A two-helix minibinder against a Sodalis DUF2732 family protein

The target, a DUF2732 family protein from Sodalis: MQNIDVHNTEINPSLHQLFIEARQEERRDHTYLMAMRLENWALDISRRRLGSSEAAELLRNAAETLLNQAQDID

The starting binder, 74 residues long: SDPDEESERIARFIRSLAREARAIVEARIEAEQRAISSPDGLPPTERELRRNQREALEAVARLLRDAADLLDAS

Predicted structure:
């Protein structure tokens, strides 16, 4: 375990860099989850023989969810 | 038209949307990484990171809504 003195400030460049990189990895993980969700919907459409109207509704609901998430970001 | 063939076309379309959504978010993350790595620039602030995340979510939401409109028009 590294003994890092983190209470210097959040302006410590090395610690700030690690914080930014961790945030980027979190956003990448959310990206993969979103893409996986879309892939799962593609499978469901094939399995359940959904038409364009049902697929459009799925996409609109997903878009609304993403907009709500975006509005929650300060 | 053939429901199996239609649902497979829609599934392929949604898989292409998944690729496009991933590309949108990864492009934002790569731009942030370039800013972090710039020798002349300051690291992105937390406010800038939140704004970029919000903009990526909004861009994906627009992609999905436009795709839904296309499906309804077809």
């Amino acid at each position: 375990m590294q003994n890092i003195d983190v209470h210097n400030t959040e302006i410590n460049p090395s610690l700030h860099q690690l914080f930014i990189e961790a945030r980027q990895e979190e956003r990448r993980d959310h990206t993969y989850l979103m893409a996986m969700r879309l892939e799962n919907w593609a499978l469901d459409i094939s399995r359940r023989r959904l038409g364009s109207s049902e697929a459009a509704e799925l996409l609109r609901n997903a878009a609304e969810t993403l907009l709500n998430q975006a509005q929650d970001i300060d | 038209s053939d429901p199996d063939e239609e649902s497979e076309r829609i599934a392929r379309f949604i898989r292409s949307l998944a690729r496009e959504a991933r590309a949108i978010v990864e492009a934002r993350i790569e731009a942030e990484q370039r800013a972090i790595s710039s020798p002349d620039g300051l690291p992105p602030t937390e406010r800038e990171l939140r704004r970029n995340q919000r903009e990526a979510l909004e861009a994906v939401a627009r992609l999905l809504r436009d795709a839904a409109d296309l499906l309804d028009a077809s």

The site is largely helical. Its nonpolar middle includes target Leu38, Ala42, Ile45, Ala56, Leu59 and Ala63, with Arg23, Arg49 and Arg60 around the rim. The binder's first helix runs along the target from Arg49 toward Gln24, and its second from Ile73 toward Ser52. All structures and effects on binding described here are computed, not measured. Each step mutates the running best, initially the starting binder, and mutations are carried forward only where stated.

Step 1. R22D, I36L and L49G together score far below the starting binder. The original residues touch target Thr31, Tyr32 and Ile20, but the variant cannot be placed reliably. Charge reversal at binder position 22 and a helix-loosening glycine are both plausible causes.

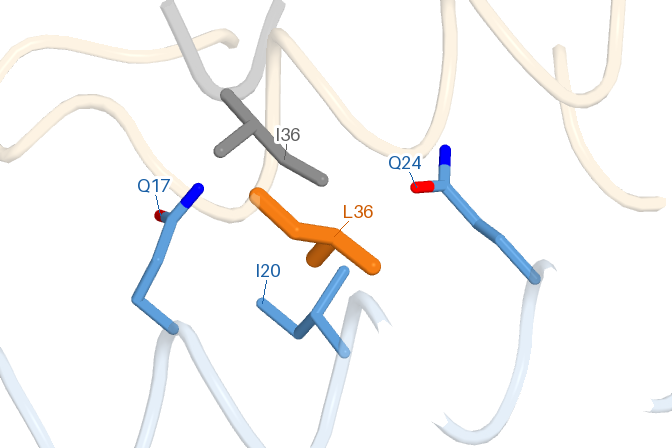
I36L overlaid on the earlier pose near target Gln17, Ile20 and Gln24, with the old side chain gray, the new one orange and target residues blue. The close-ups each come from a single predicted structure, whose polar contacts are dashed; the text counts only contacts that most of the models share.

Step 2. A18I, Q33G and P44V give a poorer predicted binder. Binder Ile18 reaches target Glu39 as well as Leu38, but along the same helix Glu8 loses its hydrogen bond to target Ser46, and Ala11 and Ile14 lose packing. The added bulk or the glycine may disturb how this helix sits.

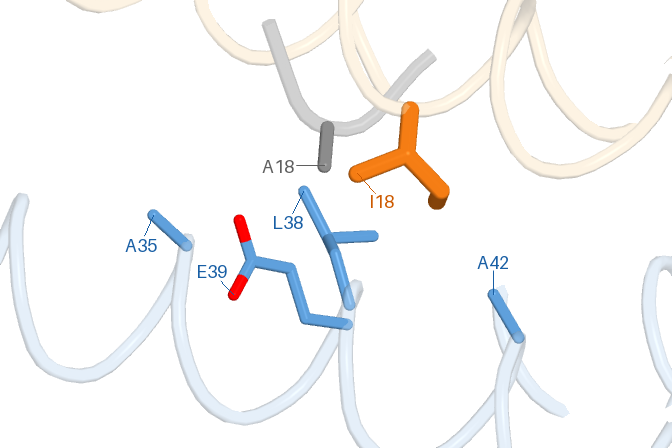
A18I beside target Ala35, Leu38, Glu39 and Ala42.

Step 3. S7A with V25E is computed to be favorable, and the variant becomes the running best. Binder Ala7 keeps the serine's contacts with target Ile45 and Arg49, while binder Glu25 touches target Tyr32 in addition to Thr31. Alanine's preference for helices and glutamate's longer reach could each contribute.

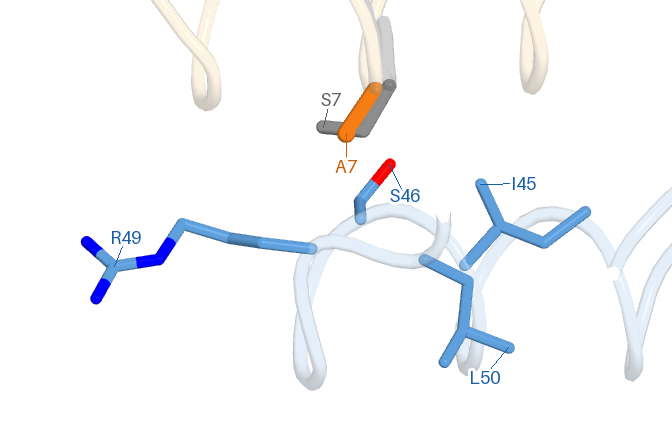
S7A beside target Ile45, Ser46 and Arg49.

Step 4. Q53N and L57N underperform in silico. Binder position 53 loses a hydrogen bond to target His30, and position 57 now only grazes target His30, Gln69 and Ala70. Asparagine is probably too short to replace the glutamine and too polar to replace the leucine.

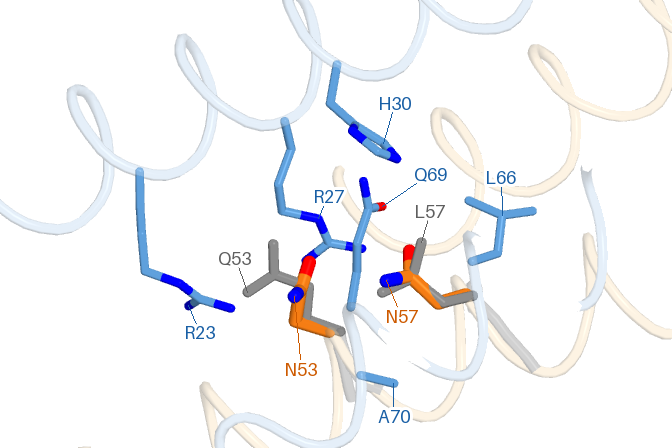
Q53N and L57N near target Arg27, His30, Gln69 and Ala70, with the old binder overlaid on the new pose.

Step 5. R54Q plus L71M scores below the running best. Binder position 54 trades a salt bridge with target Asp74 for a hydrogen bond to the backbone of target Ala70. Binder Met71 keeps the leucine's partners, so the cost may lie in the lost charge or in methionine's flexibility.

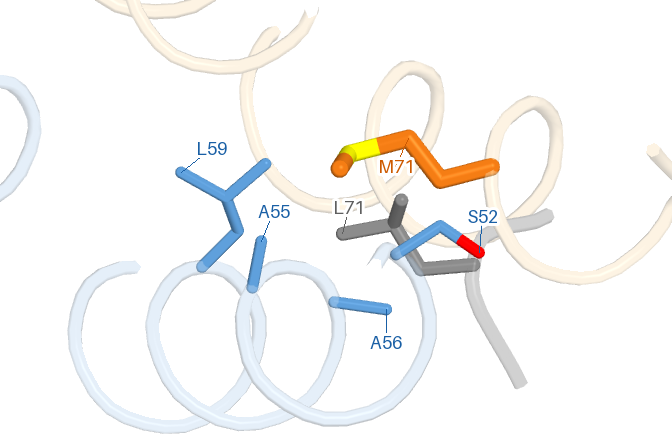
L71M beside target Ser52, Ala55 and Ala56.

Step 6. L64Q and L71K make the design far less likely to bind, by the model. Beforehand, binder Leu64 nestles among target Met34, Leu38, Ala62 and Ala63, and binder Leu71 covers target Ser52, Ala55 and Ala56. No dependable complex emerges afterward, probably because these mostly nonpolar patches cannot repay the cost of stripping water from an amide and a charge.

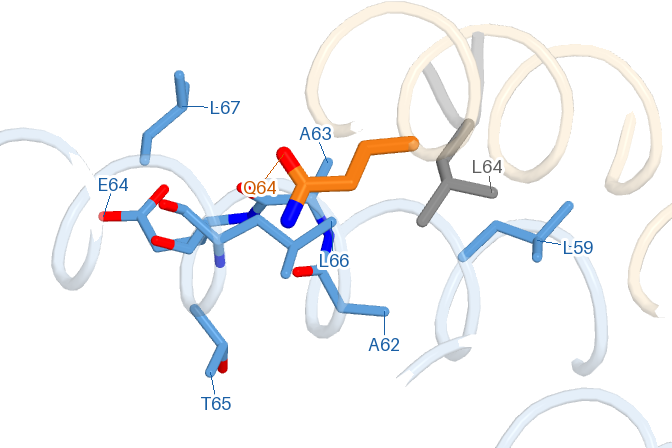
L64Q overlaid on the earlier pose near target Leu59, Ala62, Ala63 and Leu66.

Step 7. A11Y with R54L is computed to be unfavorable. Binder Tyr11 extends beyond target Ala42 to Leu43 and Ser46, but binder Glu8 loses its hydrogen bond to that serine, which suggests crowding. Binder Leu54 still touches target Asp74 but cannot form the salt bridge.

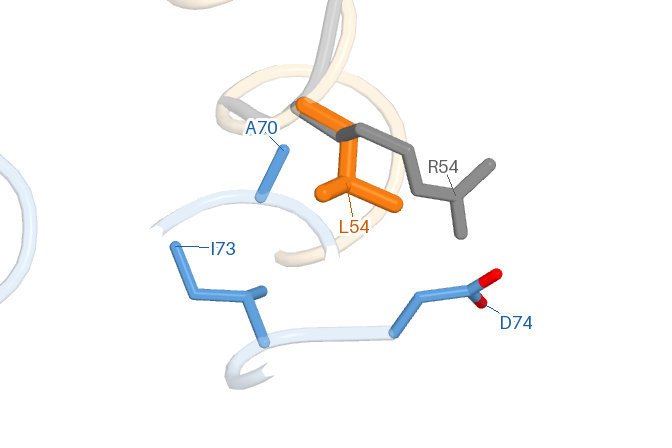
R54L beside target Ala70, Ile73 and Asp74.

Step 8. E25I and A67G yield a poorer predicted binder. Binder position 25 exchanges target Tyr32 for Met34, while position 67 remains at the fringe of target Leu59. Binder Ala7, Ala11 and Ile14 all lose contacts, so the first helix may be less well seated.

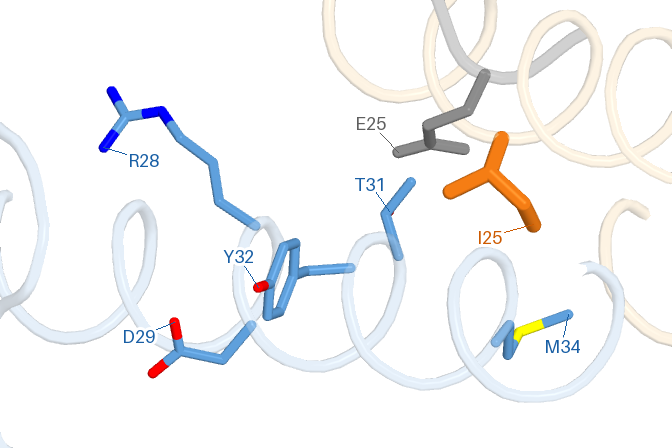
E25I beside target Thr31, Tyr32 and Met34.

Step 9. R12A, V60K and A67G outperform the running best in silico, and all three are carried forward. Binder position 12 has no lasting contact before or after, Lys60 touches target Leu66 less than the valine does, and Gly67 stays marginal. Binder Ala68 gains contact with target Leu59, but it also does so in step 8, so the contacts leave the improvement unexplained.

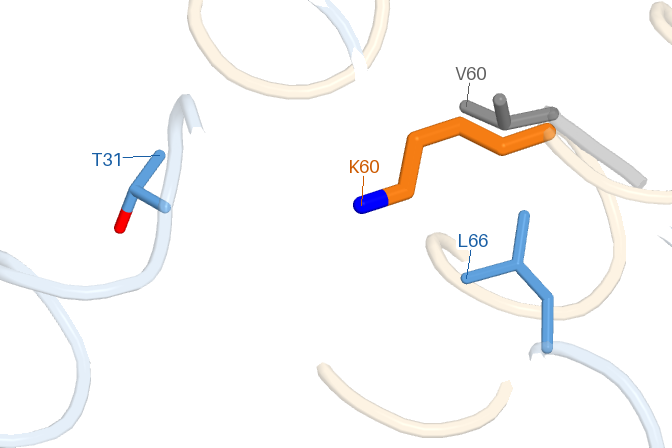
V60K beside target Thr31 and Leu66.

Step 10. P3S, I14F and E25G score about level with the running best. Binder Phe14 keeps target Leu38, Ala42 and Leu59 and adds Trp41, Ile45 and Ala55, whereas binder positions 25 and 26 lose their packing against target Tyr32. Gain and loss may cancel, and position 14 appears to have room for a ring.

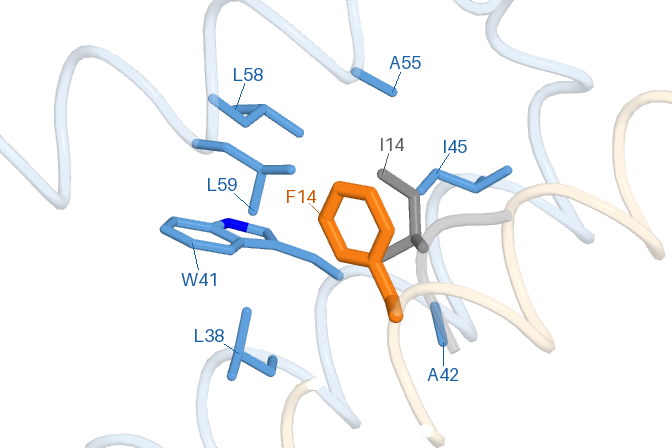
I14F among target Leu38, Trp41, Ile45 and Leu59.

Step 11. With L17A and L71M, the design is less likely to bind, by the model. Shortening binder residue 17 removes its contact with target Leu59, which binder Ile14 also loses. Binder Met71 keeps its packing and adds a backbone hydrogen bond to target Ser52. Uncovering target Leu59 is a plausible cost, though L71M also accompanies the decline in step 5.

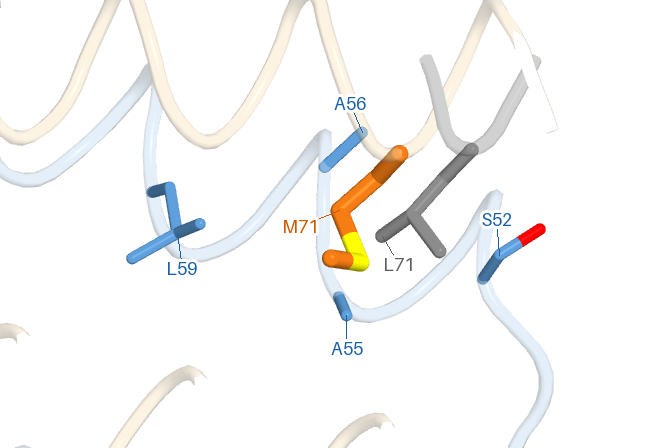
L71M near target Ser52, Ala55, Ala56 and Leu59.

Step 12. I10A with E58Q is computed to be roughly neutral. Binder position 10 gives up its packing against target Ile45, Gly51 and Ser52, but binder Glu6 takes up the latter two, perhaps compensating. Binder position 58 only skims the target in either form.

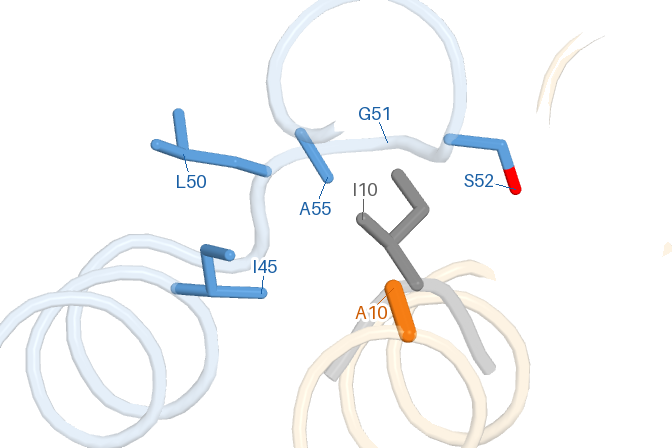
I10A beside target Ile45, Gly51, Ser52 and Ala55.

Step 13. A18I and R22M give a comparable predicted binder. Binder Ile18 keeps the alanine's partners. Binder position 22 loses target Tyr32 and a salt bridge with target Glu39, but binder Arg15 now pairs with that glutamate, which may offset the loss. A18I is tolerated in this setting, so it need not be the cause of the decline in step 2.

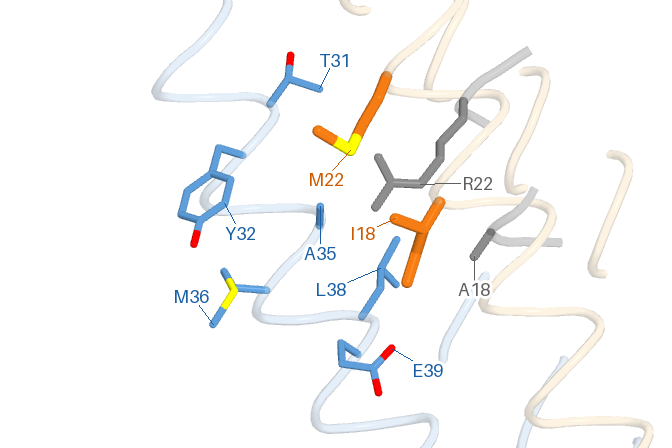
A18I and R22M near target Tyr32, Ala35, Leu38 and Glu39.

Step 14. E46Q and E58Y leave performance in silico essentially unchanged. Binder position 46 loses its salt bridge with target Arg23, while binder Tyr58 settles against target Leu67 and Ala70. Either the effects balance or neither peripheral contact matters much.

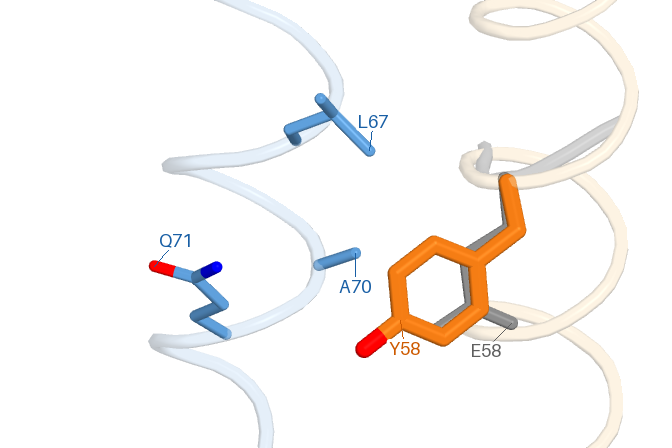
E58Y beside target Leu67, Ala70 and Gln71.

Step 15. I14Q plus R50T scores far below the running best. Binder Ile14 lies against target Leu38, Ala42 and Leu59, and binder Arg50 against target Ile73, but the variant has no trustworthy placement. Since phenylalanine is accommodated at position 14, a polar amide in that nonpolar groove is a likely problem, although R50T may contribute.

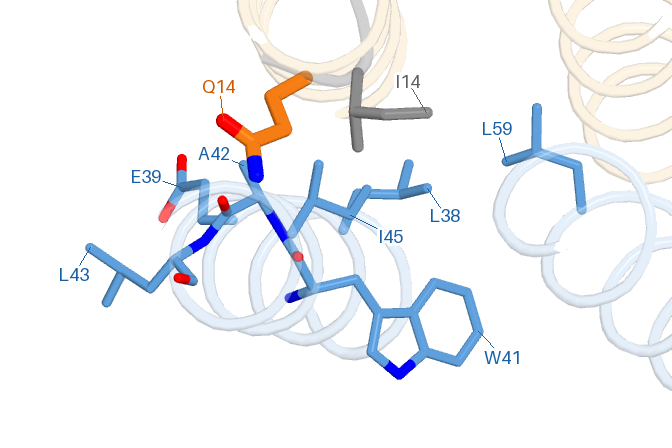
I14Q overlaid on the earlier pose near target Leu38, Ala42 and Leu59.

Step 16. P3M, L49Y and L64N are computed to be strongly unfavorable. Binder Asn64 retains target Leu59 and Ala63 but loses Met34, Leu38 and Ala62. Binder Tyr49 gains target Arg23 and Arg27, while the first helix loses its packing against target Tyr32. As in step 6, a polar residue at the center of the interface is the leading suspect.

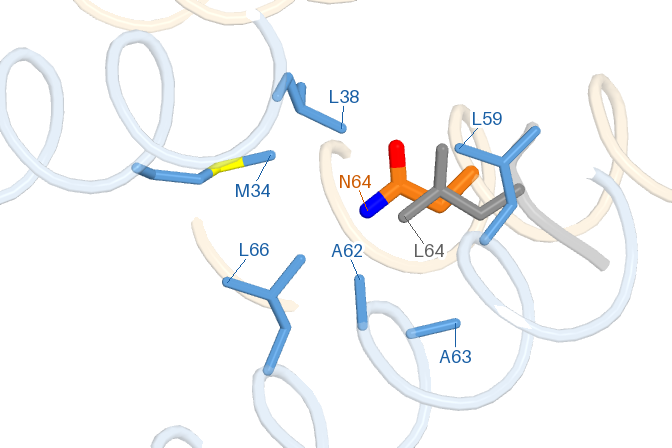
L64N among target Met34, Leu38, Leu59, Ala62 and Ala63.

Step 17. K60T and A68W produce a poorer predicted binder. Binder Thr60 rests on target Leu66, and binder Trp68 keeps target Ala56 and Arg60. However, binder positions 64 and 68 both lose target Leu59, as if the large ring props the helices apart.

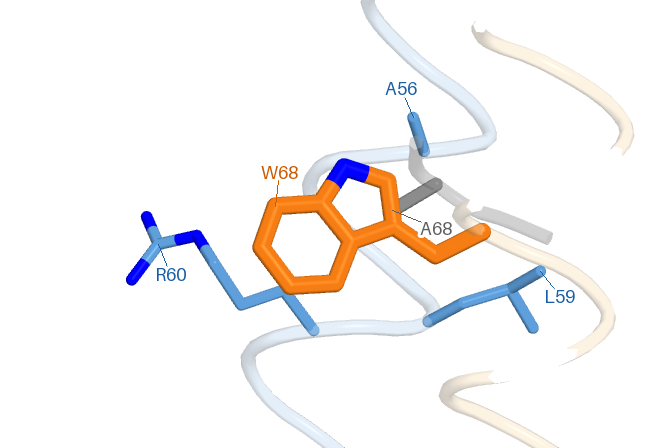
A68W beside target Ala56, Leu59 and Arg60.

Step 18. R50Y, A61W and G67W underperform by a wide margin in silico. Both tryptophans find nonpolar partners, but the binder shifts. Its position 50 leaves target Ile73, and its Ala7 and Ile10 leave target Ile45. The rings probably demand more room than the original arrangement allows.

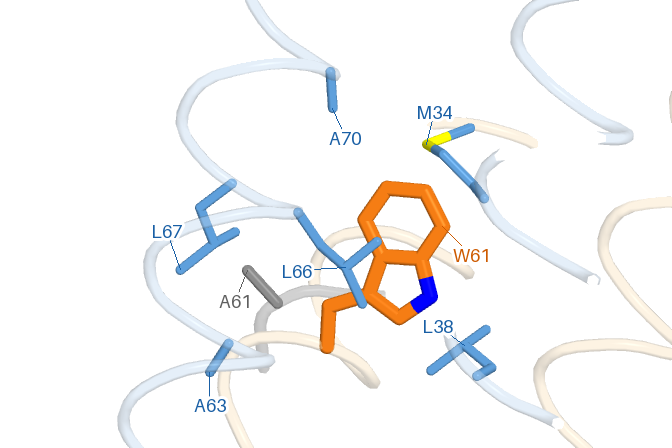
A61W among target Met34, Ala63, Leu66, Leu67 and Ala70.

Step 19. L57E and L71H make binding far less likely, by the model. The binder moves, and neither new side chain holds a contact, whereas the leucines cover target Gln69, Ala70 and Ile73 at one end and Ser52, Ala55 and Ala56 at the other. The second helix seems to have lost nonpolar anchors at both places.

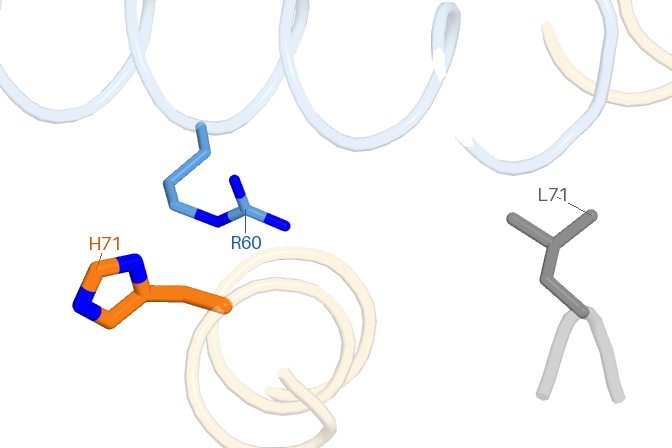
L71H near target Arg60, with the old binder overlaid on the new pose.

The best design overall comes from step 9 and scores far above the starting binder. It carries S7A, R12A, V25E, V60K and A67G: SDPDEEAERIAAFIRSLAREARAIEEARIEAEQRAISSPDGLPPTERELRRNQREALEAKARLLRDGADLLDAS

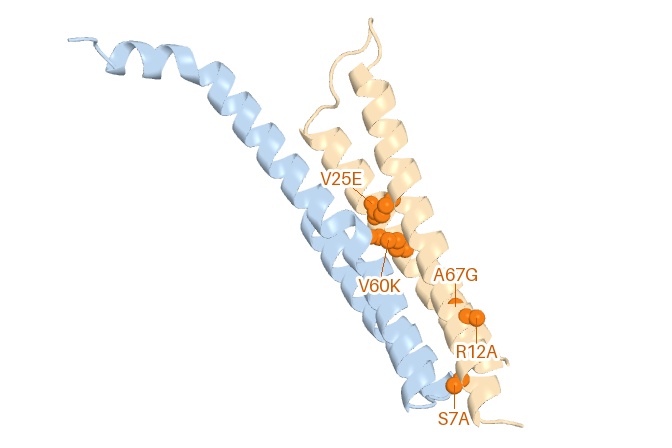
The final complex, with the target pale blue, the binder pale orange and the side chains that differ from the start as orange spheres.

Against this target, the predictions favor a nonpolar face spanning both binder helices. Binder Ile14, Leu17 and Leu64 gather around target Leu38 and Leu59, with binder Leu57 and Leu71 to either side. Position 14 appears to accept isoleucine or phenylalanine, and no variant replacing one of these leucines matches the running best. Alanine is favored at binder positions 11, 61 and 68, where the chains seem to approach closely. Because every step combines mutations, these assignments remain inferences.

Around that core, the favored design pairs binder Asp4 with target Arg49, and binder Asp69 and Asp72 with target Arg60, although no step tests these pairs. It also sets binder Ala7 against target Ile45, binder Glu25 against target Tyr32, and binder Arg50 and Arg54 against target Ile73. Binder positions 10, 46 and 58 look more forgiving. The predictions chiefly disfavor polar or charged side chains in place of the nonpolar anchors, and large rings in place of the closely packed alanines, even when those rings make new contacts.